The target is a DUF2887 domain-containing protein from Cyanophyceae.

Target sequence: MKTDILFYELIQEFPQIFFEVILGRSGKDSGAYEFRAPEIKQPSFRLDGLFATRAGFESEPLYFLEFQTYADDEFYDRFFAEIFLYFRQYRPPNKDWYGIVVYD

Starting minibinder sequence: QLYVLIFKSPSLAFVEEDEEALELFQELEELVDSDDEDIIEVSRKLSRALLKKQAKDDGRKPYRSPFYDHGNFVFPGIIVIKV

This is the structural model for those sequences.
């Protein structure tokens, strides 16, 4: 899926654009975040991307990103499972989070 | 065209405040080597419990999602962005 690859690379290089265009936040807020593709120990589950907070910014929410080509009833069930497994595995101190699904 | 859906999810602080959600999260912690279907079912129940709690606390009417079919609940603050 070429569009999602280009968009993925764009937000890695210029996260301020993602914060301004997608989240409606100031682009400078991206400085509190690192973009990651964390591993989930349950091998059939996998996160496409995560904006995790840098040290000192744990009061800010996490942003979980997934790329999707089409609607699938089971996709959302799996997406939430991946997020809860992330919290189980990594136990981040953040209390708030957003799930973001990008469709082509 | 790209479309972006943003799910504003309930704070995980609700897990400590809601007996059902707490029990489900504890059950999820016990399912480390379980089948995917068991993990997904518990996660579905947890998601619904958190959504009910948030909707009740916020007093907002549920949003519809074309991708979330059971119970007619959607996460508050879903935003569709055309890119």
């Amino acid at each position: 899926m070429k569009t999602d690859i280009l968009f993925y690379e764009l937000i890695q290089e210029f996260p301020q654009i993602f914060f301004e265009v997608i989240l409606g936040r100031s682009g400078k807020d991206s400085g509190a975040y690192e973009f990651r593709a964390p591993e989930i120990k349950q091998p059939s589950f996998r996160l496409d991307g995560l904006f995790a907070t840098r040290a000192g910014f744990e009061s800010e929410p996490l942003y979980f990103l997934e790329f999707q080509t089409y609607a699938d009833d089971e996709f959302y069930d799996r997406f939430f499972a991946e997020i809860f497994l992330y919290f189980r595995q990594y136990r981040p101190p953040n209390k708030d989070w957003y799930g973001i699904v990008v469709y082509d | 065209q790209l479309y972006v859906l943003i799910f504003k999810s309930p704070s995980l602080a609700f897990v400590e405040e809601d007996e059902e959600a707490l029990e489900l999260f504890q059950e999820l912690e016990e399912l480390v080597d379980s089948d995917d279907e068991d993990i997904i079912e518990v996660s579905r129940k947890l998601s619904r419990a958190l959504l009910k709690k948030q909707a009740k606390d916020d007093g907002r009417k549920p949003y519809r999602s074309p991708f979330y079919d059971h119970g007619n609940f959607v996460f508050p603050g879903i935003i569709v962005i055309k890119v």

All structures and binding effects here were computed, and would take experiments to confirm.

## Round 1: Y3K and F7I

Both mutations fell in the binder's first strand, where Y3 and F7 made backbone hydrogen bonds with the target's Y103 and G99, respectively. When it came to this pair, predicted binding stayed about where it was.

Both bonds survived, and I7 also touched the target's Y76 and F80. Strands pair through their backbones, which probably explains the tolerance. The starting design stayed in place.

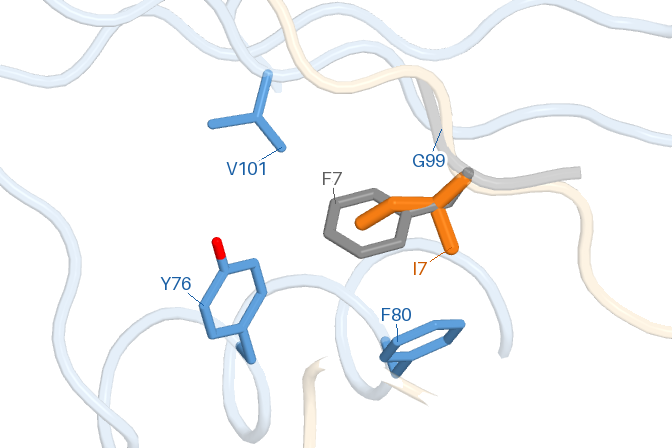
F7I near the target's Y76, F80, G99 and V101, with the old side chain gray, the new one orange and target residues blue. These views use one predicted model apiece and draw its polar contacts as dashes; a bond that most other predictions lack is treated as absent in the text.

## Round 2: L28Q, L46V and F67P

The binder's L28 (second helix) and L46 (third helix) both rested against the target's F84, while loop residue F67 touched its Y103. Together, the mutations sharply weakened predicted binding and were dropped.

The variant could not be placed reliably on the target. A polar glutamine and a shorter valine may have spoiled the greasy surface around F84, though the proline could also have contributed.

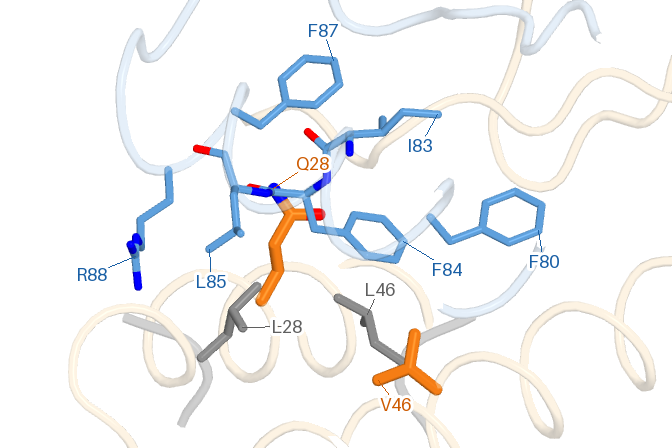
L28Q and L46V, laid onto the earlier design's pose, near the target's F80, F84, L85 and R88.

## Round 3: V4L and V32Y

V4, in the first strand, lay against the target's I22 and V102, and the backbone of loop residue V32 hydrogen-bonded to its Q42. In summary, predicted binding moved neither up nor down to speak of.

L4 kept the same partners, and Y32 kept the bond while reaching the target's K41. Both sites apparently had room for more bulk without rewarding it. Neither mutation was kept.

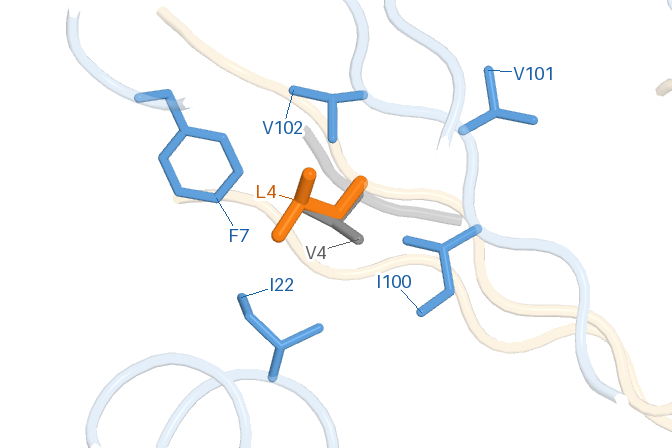
V4L beside the target's I22, I100 and V102.

## Round 4: A13G and E29R

A13, in the first helix, only grazed the target's K95. E29, in the second, leaned on the target's R88 and formed a salt bridge with its R91. The prediction for this pair was reduced binding, and it was set aside.

No dependable pose emerged. An arginine facing two target arginines could be repelled, and glycine tends to loosen helices, so either mutation might have been responsible.

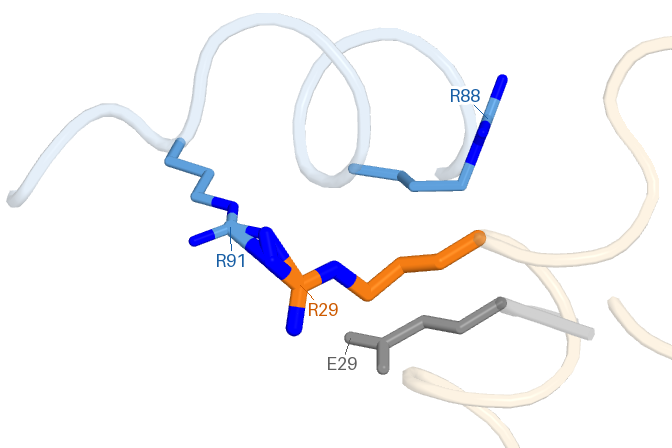
E29R with the target's R88 and R91.

## Round 5: Q1Y, L2R and F7I

At the binder's N-terminus, Q1 brushed the target's Y103 and D104, and L2 touched its T3, F7 and D104. The binder's own F7 paired with target G99. This variant was predicted to bind about equally well.

R2 formed a salt bridge with the target's D104, and I7 again met Y76 and F80, but the binder's I6 and I81 lost touch with target I22. Gains and losses may have cancelled, and the starting design remained the best so far.

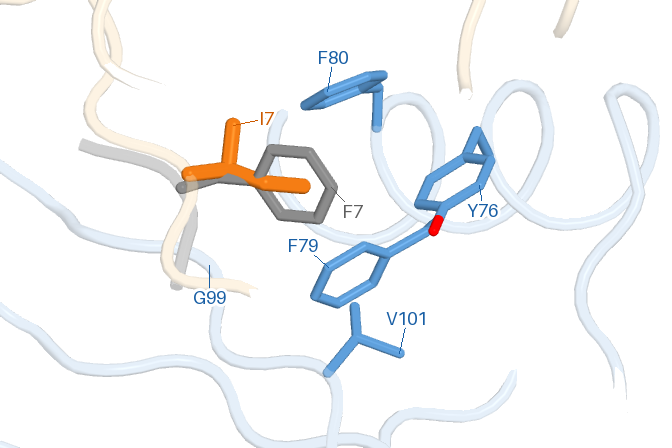
F7I among the target's Y76, F79, F80 and G99.

## Round 6: F25H and L28M

In the second helix, F25 skimmed the target's F84 and R88, while L28 sat against F84 and hydrogen-bonded to R88 through its backbone. With these two mutations, predicted binding got worse, so neither was retained.

The binding arrangement became uncertain. Histidine is more polar than phenylalanine and methionine floppier than leucine, so this hydrophobic face may have lost its fit.

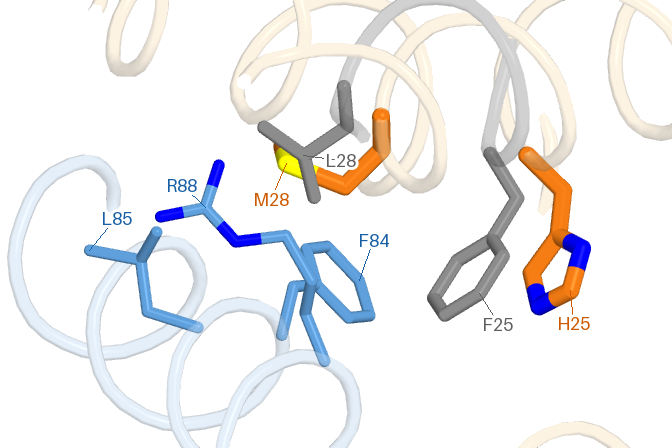
L28M and F25H near the target's F84, L85 and R88.

## Round 7: L2F and L12I

L2 began the first strand against the target's T3, F7 and D104, and L12, in the first helix, touched its F87. The pair strengthened predicted binding and became the best design so far.

F2 traded the target's F7 for V102. I12 kept F87 and added both contact and a backbone hydrogen bond with the target's K95. A snugger fit at either end of the strand could explain the gain, but the credit cannot be divided.

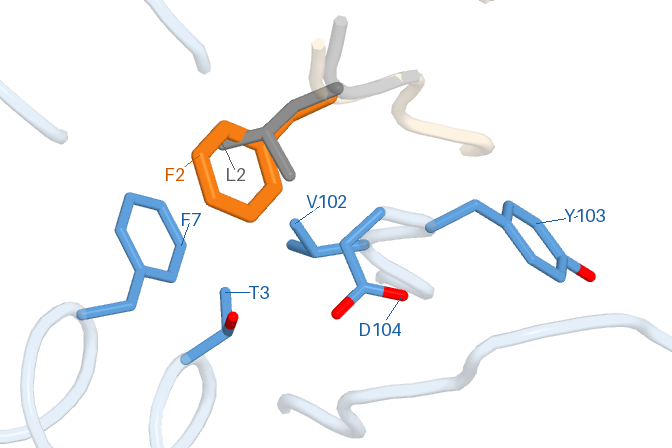
L2F near the target's T3, F7, V102 and D104.

## Round 8: L50K and F75I

L50, in the third helix, touched the target's F84, and loop residue F75 touched its F80. The direction of predicted binding was steeply downward, and both mutations were discarded.

K50 left F84 and only brushed the target's W97, while I75 found no lasting partner. Putting a charge beside an aromatic patch was plausibly costly, though the missing F80 contact may have mattered too.

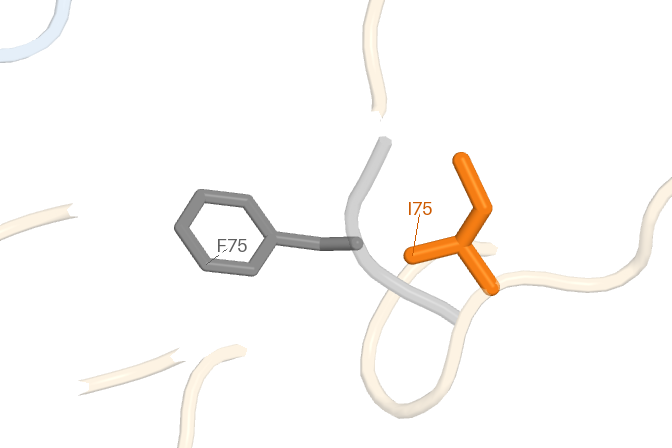
F75I, with the old binder laid onto the new pose and no target residue close enough to draw.

## Round 9: K8P and S9G

Where the first strand gave way to a loop, K8 lay against the target's Y98 and S9 against its W97. Here the prediction was greatly enhanced binding, making this the best design so far.

P8 still touched Y98, G9 made a backbone hydrogen bond with W97, and the binder's P10 settled against that tryptophan. Rigid proline followed by flexible glycine probably let the chain prolong its pairing with the target before turning away.

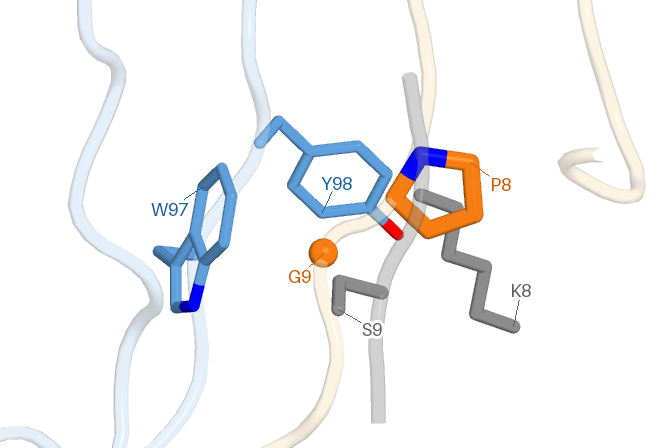
S9G and K8P alongside the target's W97 and Y98.

## Round 10: Y3P and F7I

Y3 still paired with the target's Y103. The binder's F7, besides bonding to target G99, now nestled among Y76, F79, F80 and W97. The variant bound about equally well in the prediction and was not adopted.

P3 kept a backbone bond with Y103, presumably through its carbonyl, since proline has no amide hydrogen. I7 gave up F79 and W97 but held the rest, suggesting that a smaller hydrophobic side chain sufficed.

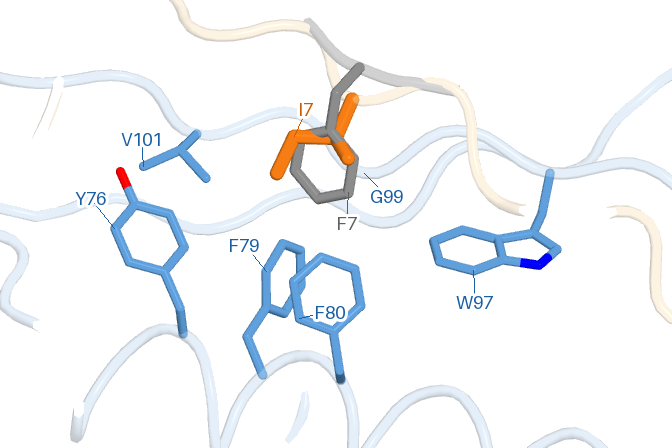
F7I surrounded by the target's Y76, F79, F80, W97 and G99.

## Round 11: P8F and G9D

At the end of the strand, P8 touched the target's Y98 and G9 bonded to the backbone of its W97. For these replacements, predicted binding got much worse, so proline and glycine stayed.

F8 and D9 still touched the same partners, but the backbone bond disappeared, as did the hold of the binder's P10 on W97. This supported the idea that backbone shape mattered more here than side-chain size.

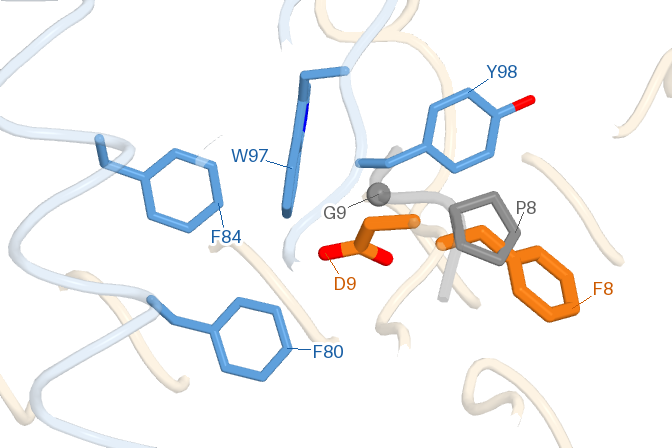
G9D and P8F near the target's F80, F84, W97 and Y98.

## Round 12: D36P and F75L

D36, opening the third helix, hydrogen-bonded to the target's S44, touched its F45 and formed a salt bridge with its R78. Loop residue F75 no longer had a consistent partner. The mutations left predicted binding essentially unchanged and were not kept.

P36 lost the polar interactions but lay against S44 and F45, and L75 stayed out of contact. Proline often suits the start of a helix, which may have offset the loss.

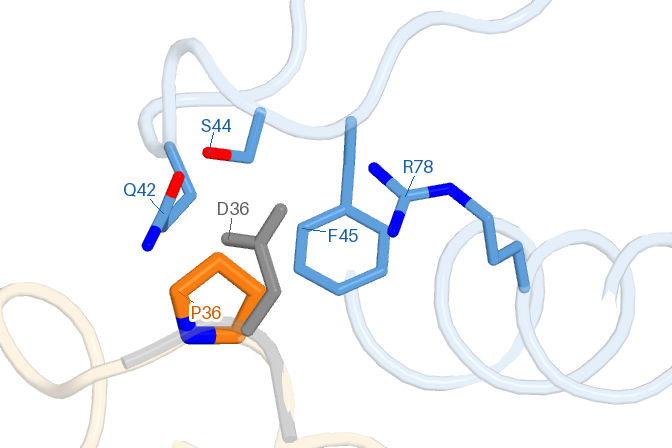
D36P near the target's Q42, S44, F45 and R78.

## Round 13: S11M, Q26E and L46Y

Loop residue S11 hydrogen-bonded to the target's D96 and the backbone of its K95. In the helices, Q26 grazed target R88 and L46 touched target F84. Overall, predicted binding fell a long way, and the variant was dropped.

E26 gained a salt bridge with R88, and Y46 still reached F84. However, M11 lost serine's hydrogen bonds, and the binder's I12 stopped resting against F84 and K95. Losing the small hydroxyl, or crowding from the tyrosine, may have unseated this region.

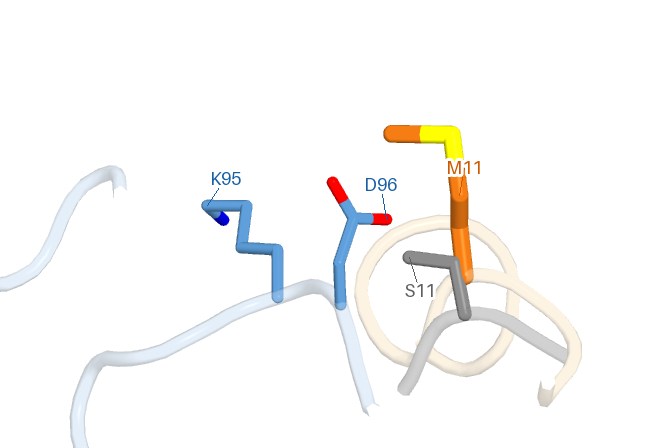
S11M beside the target's K95 and D96.

## Round 14: F7N, I40V and R44Y

The binder's F7 occupied the aromatic cluster around target F80. In the third helix, I40 touched the target's F45 and D77, and R44 formed a salt bridge with D77. The predicted effect was reduced binding, so none was carried forward.

N7 retained only its backbone bond to target G99, Y44 had no stable partner, and V40 added target R78. Since isoleucine had been tolerated at position 7, losing hydrophobic contact there was a plausible cause.

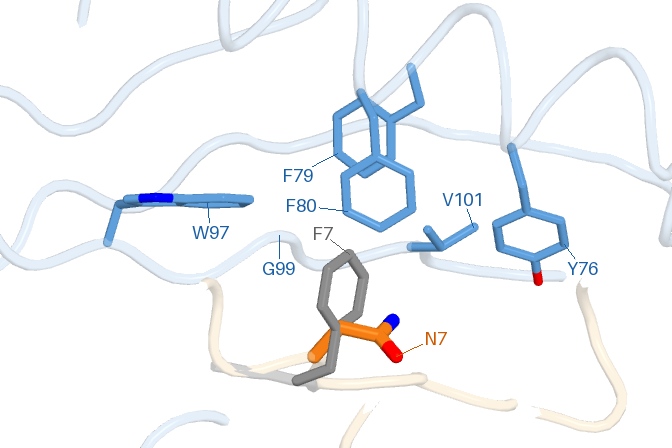
F7N among the target's Y76, F79, F80, W97 and G99.

## Round 15: R44E and F67W

R44 supplied a salt bridge to the target's D77, while loop residue F67 had drifted out of regular contact. This variant was expected to bind about as well as the best design so far, which it did not replace.

E44 put a negative charge near D77, but W67 reached the target's Y76 and F80. Either the salt bridge mattered little or the tryptophan compensated.

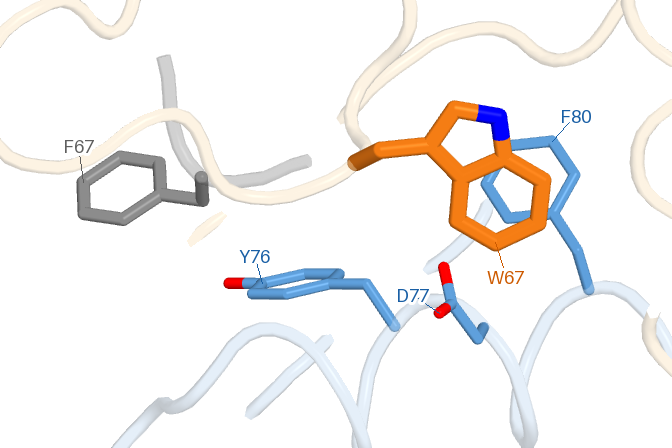
F67W near the target's Y76, D77 and F80, with the old binder laid onto the new pose.

## Round 16: F2L, I12L and F25L

F2, in the strand, touched the target's T3, V102 and D104. In the helices, I12 met the target's F84, F87 and K95, and F25 its F87 and R88. With leucine at all three positions, predicted binding got worse, and the mutations were dropped.

L2 swapped target T3 for F7, L12 lost F84, and L25 lost F87 and a backbone bond to R88. Side-chain shape seemed to matter beyond greasiness alone.

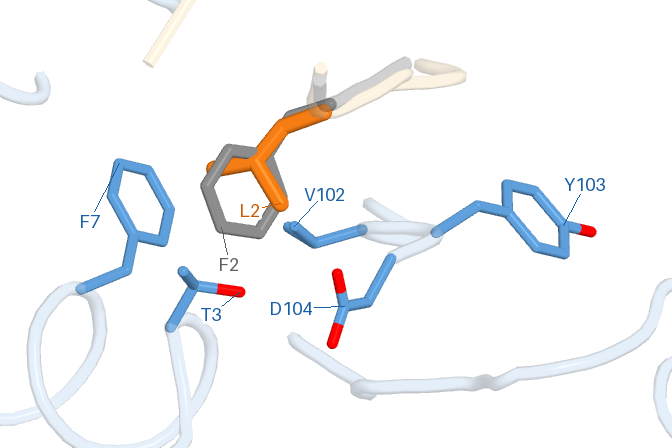
F2L near the target's T3, F7, V102 and D104.

## Round 17: E16L and F25M

E16, in the first helix, just reached the target's K95, while F25 lay against its F87 and R88. The pair weakened predicted binding and was left behind.

L16 made no persistent contact, and M25 kept only R88. Histidine, leucine and now methionine at position 25 had each accompanied a decline, hinting that phenylalanine fitted best, although none was tried alone.

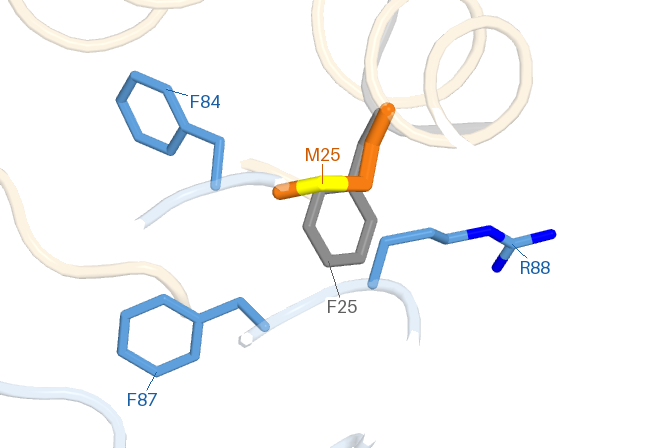
F25M near the target's F84, F87 and R88.

## Round 18: D33G, S47K and Y68F

Loop residues D33 and Y68 had no regular target partners, and S47, in the third helix, touched the target's F84. Taken together, the mutations moved predicted binding upward and gave a new best design so far.

K47 stretched along the target's F80 and F84 and formed a salt bridge with its D77. Lysine's greasy stem and charged tip likely suited this border between aromatic and acidic residues. The backbones of G33 and S34 bonded to target Q42, which may also have helped, while F68 made no lasting contact.

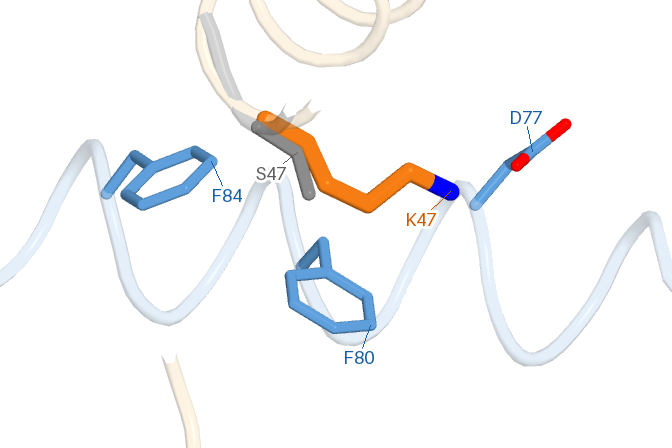
S47K with the target's D77, F80 and F84.

## Round 19: I12T, S43N and L50V

I12 touched the target's F84, F87 and K95. In the third helix, S43 hydrogen-bonded to the backbone of target A81, and L50 rested on target F84. The prediction called for reduced binding, so these were not kept.

T12 added a hydrogen bond to K95, and N43 bonded to the backbone of target F80 and touched F84. Yet T12, V50 and the binder's K47 all lost contact with F84, and that thinner hydrophobic cover probably outweighed the gains.

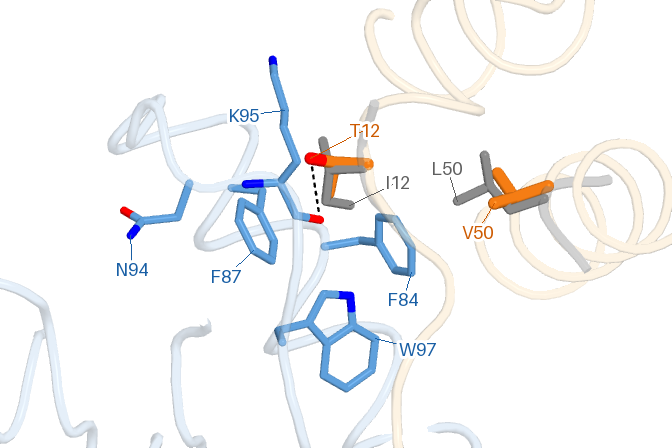
I12T and L50V near the target's F84, F87, K95 and W97.

## What the target wants

The best design overall came from round 18. It carried L2F, K8P, S9G, L12I, D33G, S47K and Y68F, and was predicted to bind far better than the start, with a confidently modelled interface.

Final sequence: QFYVLIFPGPSIAFVEEDEEALELFQELEELVGSDDEDIIEVSRKLKRALLKKQAKDDGRKPYRSPFFDHGNFVFPGIIVIKV

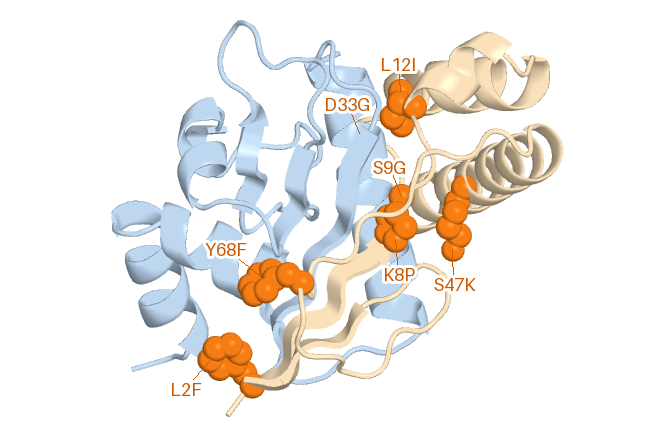
The whole final complex, with the target pale blue, the binder pale orange and side chains that differ from the start as orange spheres.

The predictions favor a binder strand that pairs with the target's Y103, V101, G99 and W97. It ends best in P8 and G9, followed by a small hydrogen-bonding S11. Binder positions 4, 6 and 7 suit hydrophobic side chains, facing the target's I22 and its aromatic cluster around F80, while position 3 is permissive.

They also favor hydrophobic cover for the target's F84 and F87, supplied by the binder's I12, F25, L28, L46 and L50. Around that core, the best design has F2 by target V102, G33 by target Q42, E29 by target R88, and K47 reaching target D77.

The things to avoid, by these predictions, are shorter or more polar replacements in that hydrophobic core, a polar residue at position 7, loss of the proline–glycine pair, and probably a positive charge facing the target's R88 and R91. An extra salt bridge did not by itself ensure a better design. Because mutations always came in groups, each single-position preference remains an inference.